The nanobody covers a strand near the N-terminus of a Roadblock/LAMTOR2 domain-containing protein from Gammaproteobacteria, along with the charged residues flanking that strand and a hydrophobic patch beside it. All structures and outcomes here are computed predictions rather than measurements, and real binding may differ.

Target sequence: MTEKTELVLKRKVVEGHLSHLLDSNDAVYAVLLSSIDGHAIANKAKGEFTDSKLAAMTSSCLALGEKIALEAKQNNCDFVIIQNEDGYLTLKRIGKKLVLSALANKSVNLGMLLSATRNTAESFQKEVGL

Starting nanobody: DVQLVESGGGLVQPGGSLRLSCAASGFTISTYIMGWFRQAPGKEREFIGAINGRSGSTYYAVSEKGRFTISRDNSKNTLYLQMNSLRPEDTAVYYCAADSSKRKIILEDQFGYWGQGTLVTVSS

The two are predicted to dock like this:
């Protein structure tokens, strides 16, 4: 009864923000909006991209990040960066319900990727009233 | 055979109130997110709001907050839209819809089951 769990989003709004992030740099090759409970909502990518497993895995990753942050006495985990041999992933929480993910090859300027991810998440959050 | 049947539309004066009903058959609304939409002549279909059939939790489009209330009666398998302080701009065909994904966060275009609509005319 007291739980406000529903969120109904306009596809055009979601895809516009995702396209903006995807196009922010040539090195960004996929972007994903997912729910905090691990369901893919929408993606944009420059090739073939299957989002269902990644949506679940990013939710788990962020949940683990939350536990680590609490153990380290650093409060809530808001942003996760995974730096890999051939690329980067950024995971940014949007409010209490959503996760924005960006995938980039290693040629990306990491600072630019972090900034673009954060700015897209903030702009989206303001537009949909989260 | 999934069916949604809207009723309760008609002619109403500006400032008046109207309650629309949506009777569901072929599925149980308590396991779905149910929604109301409307389409005015010459305009695109517009989302009004949604309700989780299980919890009763509601979500409204920003533009419609305050005048419209969505509710349901799971024992009658029926969705309701209470409309108050009606204006000529509310004249439209009103549709109920159901989201078959059973997810809590959805896109407006993911509603998969639709009724035929009921006409509401707000005119002097």
């Amino acid at each position: 009864m007291t739980e406000k769990t529903e969120l109904v989003l306009k596809r055009k709004v979601v895809e516009g923000h995702l396209s903006h992030l995807l196009d922010s740099n040539d090195a960004v090759y996929a972007v994903l909006l997912s729910s905090i409970d691990g369901h893919a909502i929408a993606n944009k990518a420059k090739g073939e991209f299957t989002d269902s497993k990644l949506a679940a895995m990013t939710s788990s990753c962020l949940a683990l990040g939350e536990k680590i942050a609490l153990e380290a006495k650093q409060n809530n985990c808001d942003f996760v960066i995974i730096q890999n041999e051939d690329g980067y992933l950024t995971l940014k929480r949007i409010g209490k319900k959503l996760v924005l993910s960006a995938l980039a090859n290693k040629s990306v300027n990491l600072g630019m990727l972090l900034s673009a991810t954060r700015n897209t998440a903030e702009s989206f959050q303001k537009e949909v009233g989260l | 055979d999934v069916q949604l049947v809207e009723s309760g539309g008609g002619l109403v004066q500006p400032g008046g109130s109207l309650r629309l009903s949506c009777a569901a058959s072929g599925f149980t609304i308590s396991t779905y997110i149910m929604g109301w939409f409307r389409q005015a002549p010459g305009k695109e279909r517009e989302f009004i709001g949604a309700i989780n059939g299980r919890s009763g939790s509601t979500y409204y489009a920003v533009s419609e907050k305050g005048r419209f209330t969505i509710s349901r009666d799971n024992s009658k398998n029926t969705l309701y839209l209470q409309m108050n302080s009606l204006r000529p701009e509310d004249t439209a065909v009103y549709y109920c819809a159901a989201d078959s994904s059973k997810r809590k966060i959805i896109l407006e275009d993911q509603f998969g089951y639709w009724g035929q609509g009921t006409l509401v005319t707000v005119s002097s």

Numbering is sequential along each chain, with no antibody scheme. At the start, the binder's CDR3 pairs backbone to backbone with target Leu7 and Leu9, while its Ile105 and Leu107 reach the patch around target Ile41. CDR1 and CDR2 meet target Glu6. Each variant is made from the best design so far, called the parent sequence, and compared with it.

Isoleucine in place of Asp109 in CDR3 makes a far poorer predicted binder. The aspartate lies against target Arg11 in a salt bridge, which a hydrocarbon side chain cannot form. The variant has no reliable modelled position on the target, suggesting that this charge pair is an anchor. Asp109 stays.

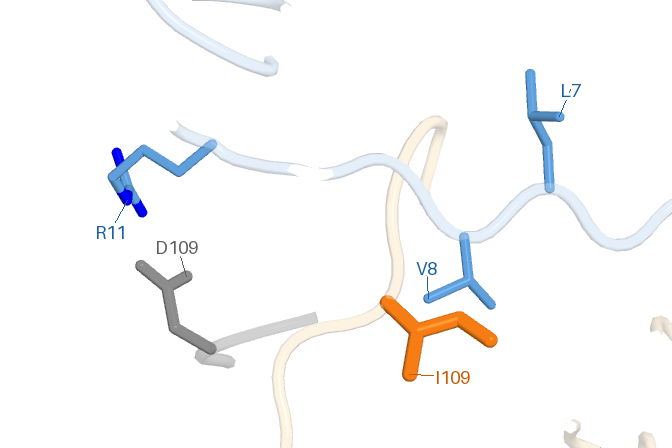
Isoleucine (orange) in place of Asp109 (gray) is overlaid on the parent's pose, with target Leu7, Val8 and Arg11 in blue. Throughout, dashed lines are the polar contacts of just the one model drawn; only those that persist from model to model count as bonds in the text.

Histidine in place of Asn52, methionine in place of Tyr59, tyrosine in place of Ile105 and glutamine in place of Leu107 are together predicted to weaken binding greatly. In the parent, the CDR2 pair hydrogen bonds to target Glu6 and Val8, and the CDR3 pair covers the hydrophobic patch. No convincing complex emerges, and the set is dropped with no single mutation to blame.

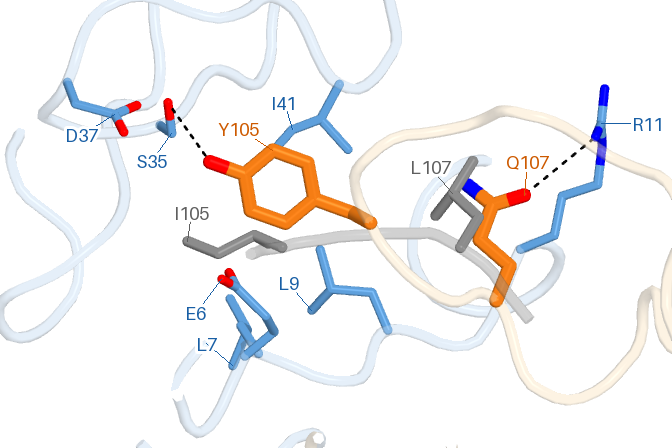
Tyrosine in place of Ile105 and glutamine in place of Leu107 appear with target Leu7, Leu9, Arg11 and Ile41.

Serine in place of Lys104 in CDR3 leaves predicted affinity about the same. The hydrogen bond to target Leu7 runs between backbones, so serine keeps it. Binder Ile33 and Ser57 lose touch with target Glu6, and binder Arg103 with target Ala40, at no evident cost. The parent sequence stands.

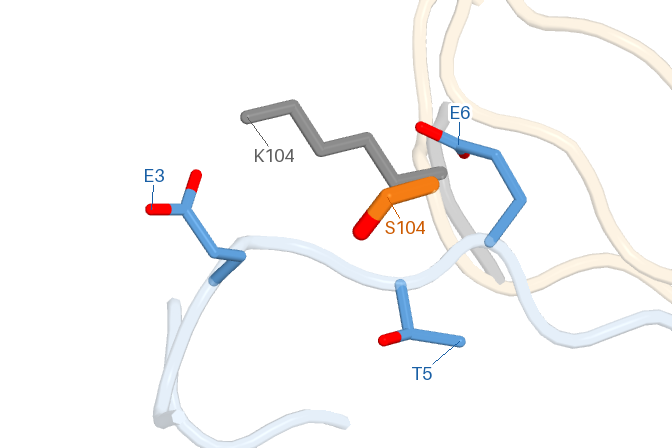
Serine in place of Lys104 is shown with target Glu3, Thr5 and Glu6.

Tryptophan in place of Tyr59 in CDR2 is predicted to be harmless, though no improvement. Tyrosine rests on target Leu7 and Val8 and hydrogen bonds to the Val8 backbone, whereas the larger ring lies along Thr5, Glu6 and Leu7. The new packing may offset the lost bond. Tyr59 is retained.

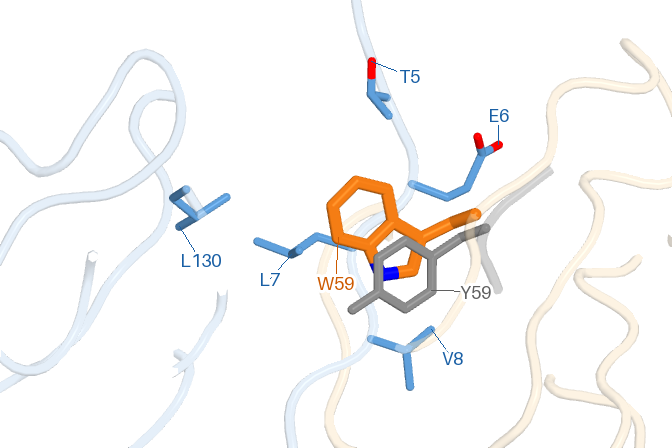
Tryptophan in place of Tyr59 is drawn with target Thr5 through Val8.

With valine in place of Leu107 in CDR3, predicted affinity is far lower. Leucine reaches target Leu9, Arg11 and Ile41, while the variant cannot be placed with confidence. Valine is also hydrophobic, but it is shorter and branches next to the backbone, so it probably cannot fill this site. It is discarded.

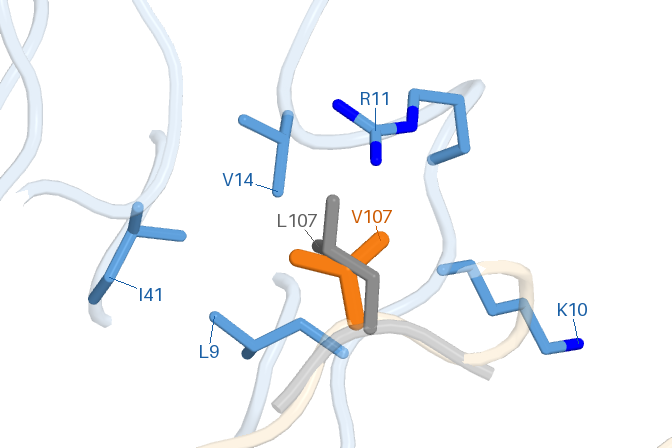
Valine in place of Leu107 appears with target Leu9, Arg11, Val14 and Ile41.

Phenylalanine in place of Leu107 gives a better predicted binder. The ring keeps leucine's contacts and extends to target Lys10 and Val14, plausibly filling the site more fully. Around target Glu6, binder Lys104 gains packing and Ser57 loses its hydrogen bond. This variant becomes the parent sequence.

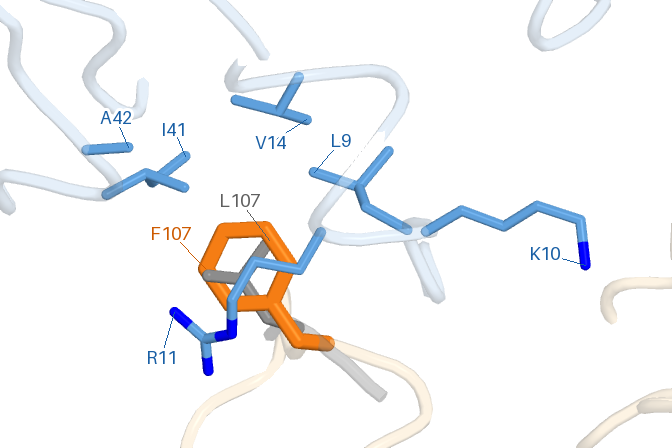
Phenylalanine in place of Leu107 is shown with target Leu9, Lys10, Arg11, Val14 and Ile41.

Arginine in place of Phe111 in CDR3 is predicted to be very harmful. Phenylalanine only grazes target Val8, so direct contact does not explain why the variant lacks a dependable pose. The ring may support the shape of CDR3 in a way a flexible, charged side chain cannot. Phe111 stays.

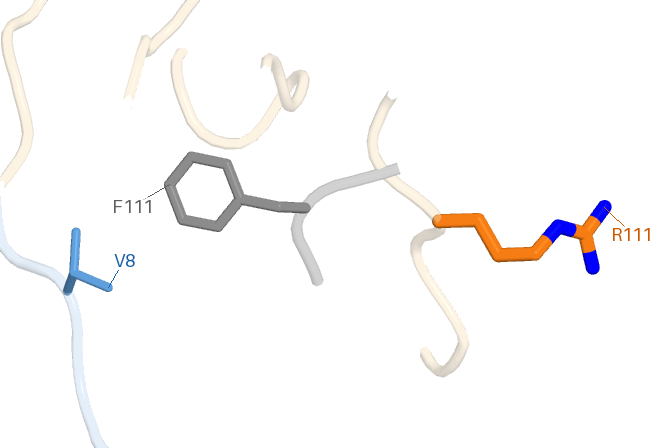
Arginine in place of Phe111 is overlaid on the parent's pose, with target Val8.

Leucine in place of Arg103 in CDR3 performs much like the parent in silico. Arginine lies against target His39 and hydrogen bonds to it, while leucine makes no lasting contact, and binder Ile105 also loses target Leu98. The His39 contact therefore seems dispensable, but the mutation is not carried forward.

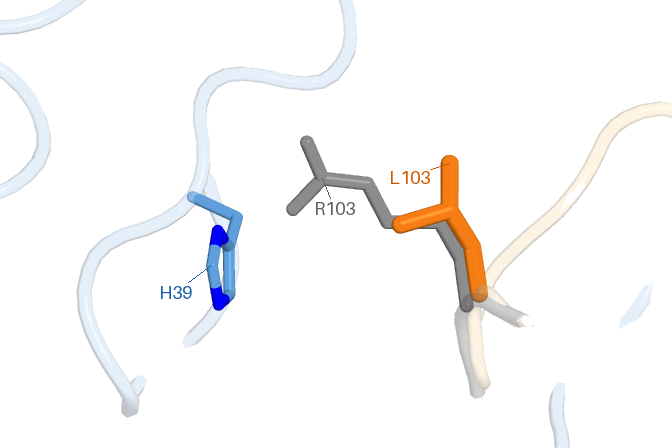
Leucine in place of Arg103 is drawn with target His39.

Valine in place of Ile33, serine in place of both Asn52 and Asp99, and leucine in place of Phe107 are together predicted to strengthen binding greatly. Binder residues 33 and 52 leave target Glu6 for partners nearer the N-terminus: Val33 in CDR1 touches Thr2, and Ser52 in CDR2 hydrogen bonds to the Glu3 and Thr5 backbones and the Thr5 side chain. Binder Lys104 adds a backbone bond to target Glu6. Binder residue 99 has no persistent contact before or after, and Leu107 gives up target Lys10 and Val14. Smaller side chains may let the target's N-terminal loop settle against the binder, though the gain belongs to the set. This is the new parent sequence.

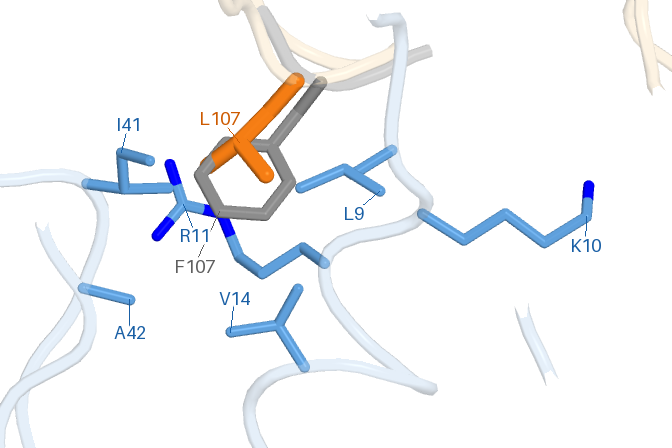
Leucine in place of Phe107 appears with target Leu9, Lys10, Arg11, Val14 and Ile41.

Tyrosine in place of Arg103 underperforms in silico. Both side chains rest against target His39, and binder Lys104 even gains a contact with target Lys4, so the contacts do not explain the decline. Arg103 is kept.

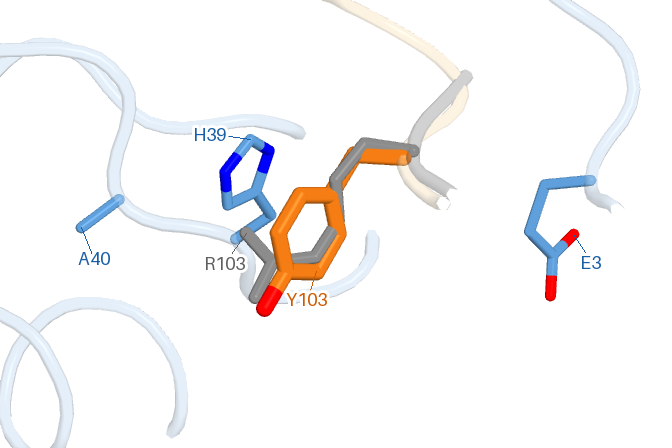
Tyrosine in place of Arg103 is shown with target Glu3, His39 and Ala40.

Proline in place of both Ser30 and Ser57, phenylalanine in place of Tyr32 and leucine in place of Ile105 yield a much poorer predicted binder. In the parent, the CDR1 pair only brushes target Thr2, Ser57 touches target Lys4, and Ile105 nestles among target Leu7, Ser35, Ile41, Lys97 and Leu98. The variant's placement is uncertain. Altered branching at 105 or loops stiffened by proline could be responsible, and all four mutations are dropped.

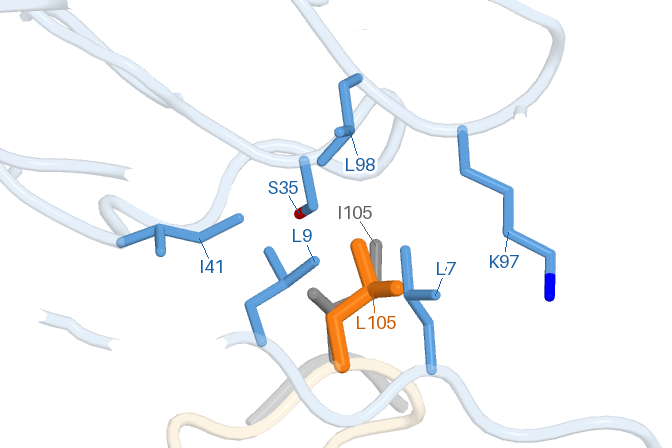
Leucine in place of Ile105 is drawn with target Leu7, Ser35, Ile41, Lys97 and Leu98.

With histidine in place of Thr31, valine in place of Leu107, methionine in place of Glu108 and glutamine in place of Asp109, predicted affinity is much lower. Thr31 hardly meets target Thr2, but the other mutations remove the charges paired with target Lys10 and Arg11 and repeat the valine that fares badly alone. No trustworthy pose results, and the parent sequence stands.

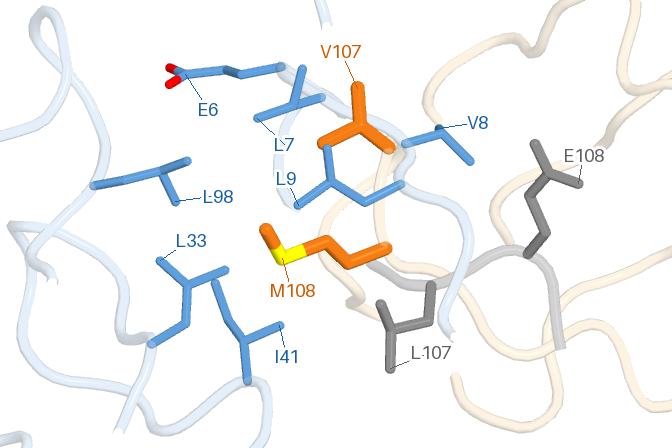
Methionine in place of Glu108 and valine in place of Leu107 are overlaid on the parent's pose, with target Leu7, Val8, Leu9 and Ile41.

Asparagine in place of Val33, aspartate in place of Ser52, arginine in place of Lys102 and phenylalanine in place of Leu107 are jointly predicted to be harmful. Asn33 trades target Thr2 for a hydrogen bond to Thr5, and Arg102 only skims Thr2. Asp52 touches target Lys4 but retains just the Thr5 backbone bond from serine's network. Phe107 again reaches target Val14, and binder Lys104 gains a salt bridge to target Asp37, but a looser hold on the N-terminal loop may outweigh these gains. The set is not adopted.

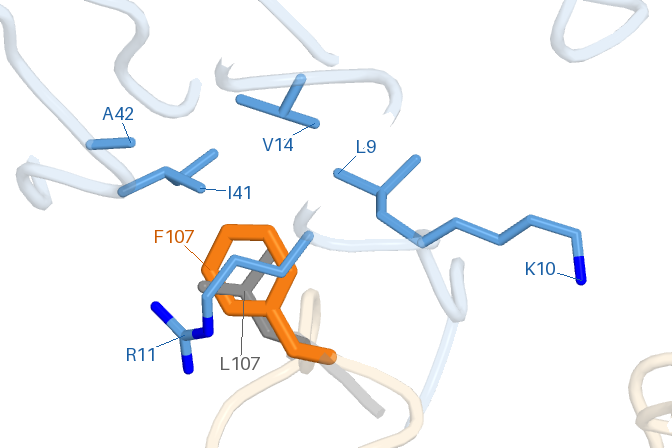
Phenylalanine in place of Leu107 appears with target Leu9, Arg11, Val14 and Ile41.

Valine in place of Ser57 in CDR2 is predicted to weaken binding. Either residue touches target Lys4, but nearby binder Ser52 loses its bond to the target Thr5 side chain, perhaps through crowding by the branched valine. A new salt bridge from binder Glu44 to target Lys12 apparently does not compensate. Ser57 stays.

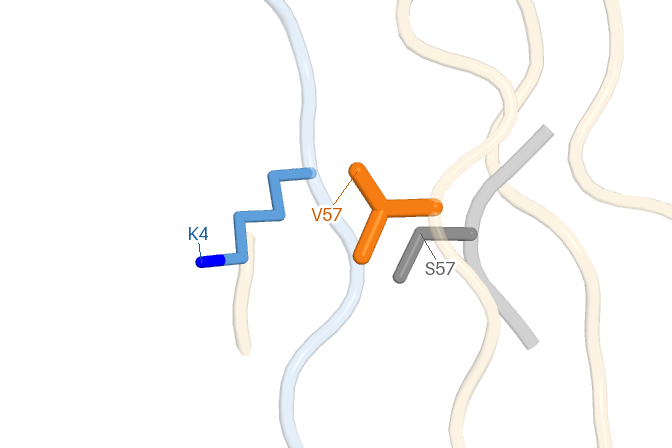
Valine in place of Ser57 is shown with target Lys4.

Isoleucine in place of Lys104 underperforms by a wide margin in silico. Lysine lies along target Glu3 and Glu6 and pairs with the backbones of Glu6 and Leu7. Isoleucine turns to Lys4 and keeps only the Leu7 bond, while binder Ser52 again loses the target Thr5 side chain. Since serine is tolerated here in the starting design, the trouble may be hydrophobic branching, or a greater role for lysine in this parent. Lys104 is retained.

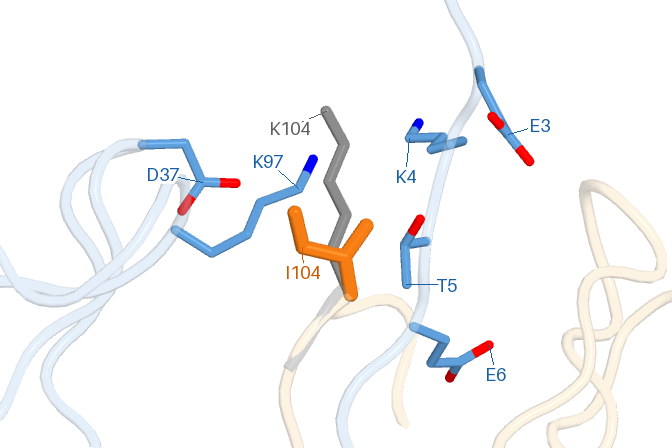
Isoleucine in place of Lys104 is drawn with target Glu3 through Glu6.

Threonine in place of Ser52, phenylalanine in place of Gly53, asparagine in place of Glu108 and glycine in place of Asp109 make a far poorer predicted binder. The CDR2 mutations add bulk where the parent hydrogen bonds to target Thr2, Glu3 and Thr5, and the CDR3 mutations remove the salt bridges to target Lys10 and Arg11. Either could explain the lack of a well-defined complex. None is kept.

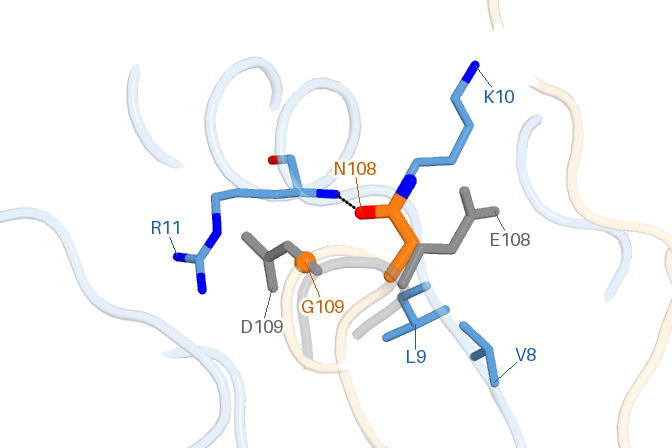
Asparagine in place of Glu108 and glycine in place of Asp109 appear with target Val8 through Arg11.

Phenylalanine in place of Leu107, alone in this parent, leaves predicted affinity essentially unchanged. The ring adds target Lys10 and Val14 as before, but binder Ile105 now loses target Lys97 and Leu98, which may cancel the gain. The ring's benefit seems to depend on the surrounding sequence, and the earlier return to leucine probably contributes little to that variant's large improvement. Leu107 stays.

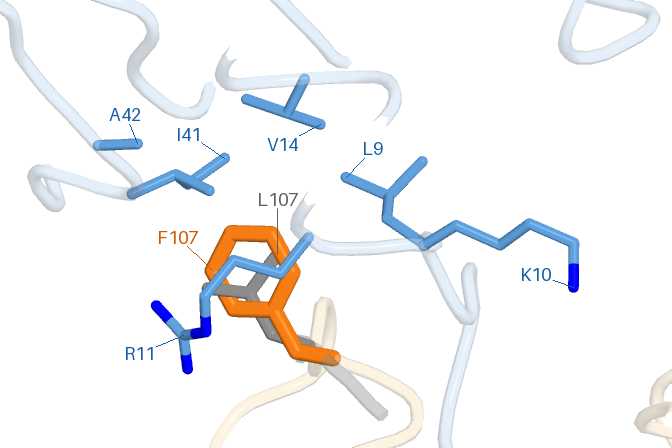
Phenylalanine in place of Leu107 is drawn with target Leu9, Lys10, Arg11, Val14 and Ile41.

Aspartate in place of Ser52 is predicted to weaken binding sharply. Serine's hydrogen bonds to target Glu3 and Thr5 disappear, and aspartate finds no stable partner. The binder shifts, with Ser57, Lys104 and Ile106 losing contacts to target Lys4, Glu6 and Val8, respectively. A carboxylate cannot donate hydrogen bonds as a hydroxyl does, which may also explain the thinner network in the earlier Asp52 variant. Ser52 remains.

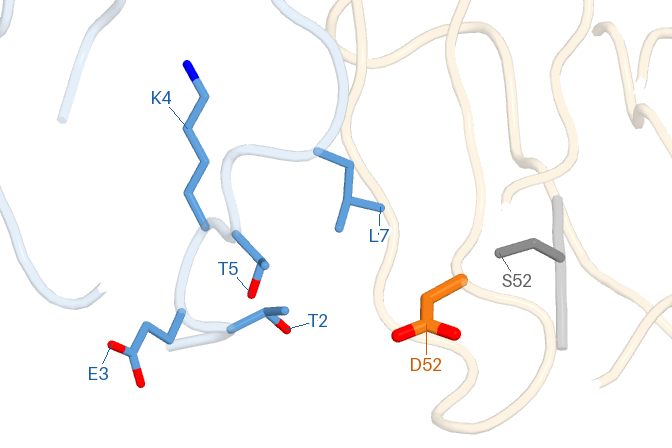
Aspartate in place of Ser52 is shown with target Thr2 through Thr5 and Leu7.

The best design overall carries valine in place of Ile33 and serine in place of both Asn52 and Asp99. It is a far better predicted binder than the starting nanobody, and its interface is modelled with confidence.

Final sequence: DVQLVESGGGLVQPGGSLRLSCAASGFTISTYVMGWFRQAPGKEREFIGAISGRSGSTYYAVSEKGRFTISRDNSKNTLYLQMNSLRPEDTAVYYCAASSSKRKIILEDQFGYWGQGTLVTVSS

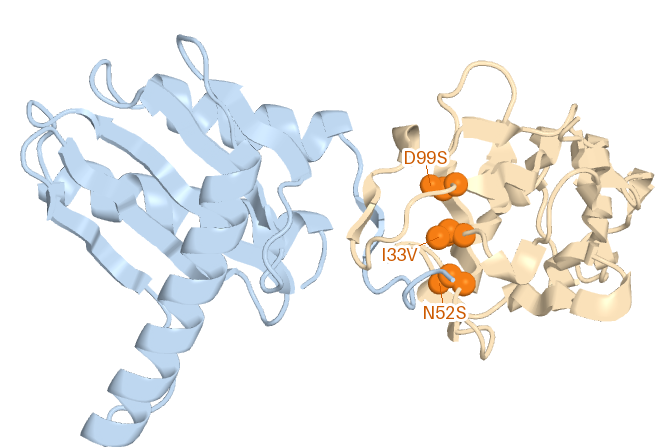
The whole final complex has the target in pale blue, the binder in pale orange and the side chains that differ from the start as orange spheres.

The predictions favor a binder whose CDR3 backbone, at residues 104, 106 and 108, pairs with the target from Glu6 to Leu9. On the patch around target Ile41 they favor leucine or phenylalanine at binder position 107, alongside Ile105, although replacements for Ile105 are tested only in combination. Acidic side chains at 108 and 109 meet target Lys10 and Arg11, with the clearer evidence for Asp109. The target's N-terminal loop appears best served by small binder residues: Val33, Gly53, Ser57 and especially the hydrogen-bonding Ser52.

Binder position 59 tolerates tryptophan and position 103 tolerates leucine, at least in earlier parents. The predictions argue most strongly against valine at 107, isoleucine at 104 or 109, aspartate at 52 and arginine at 111, and less strongly against valine at 57 and tyrosine at 103.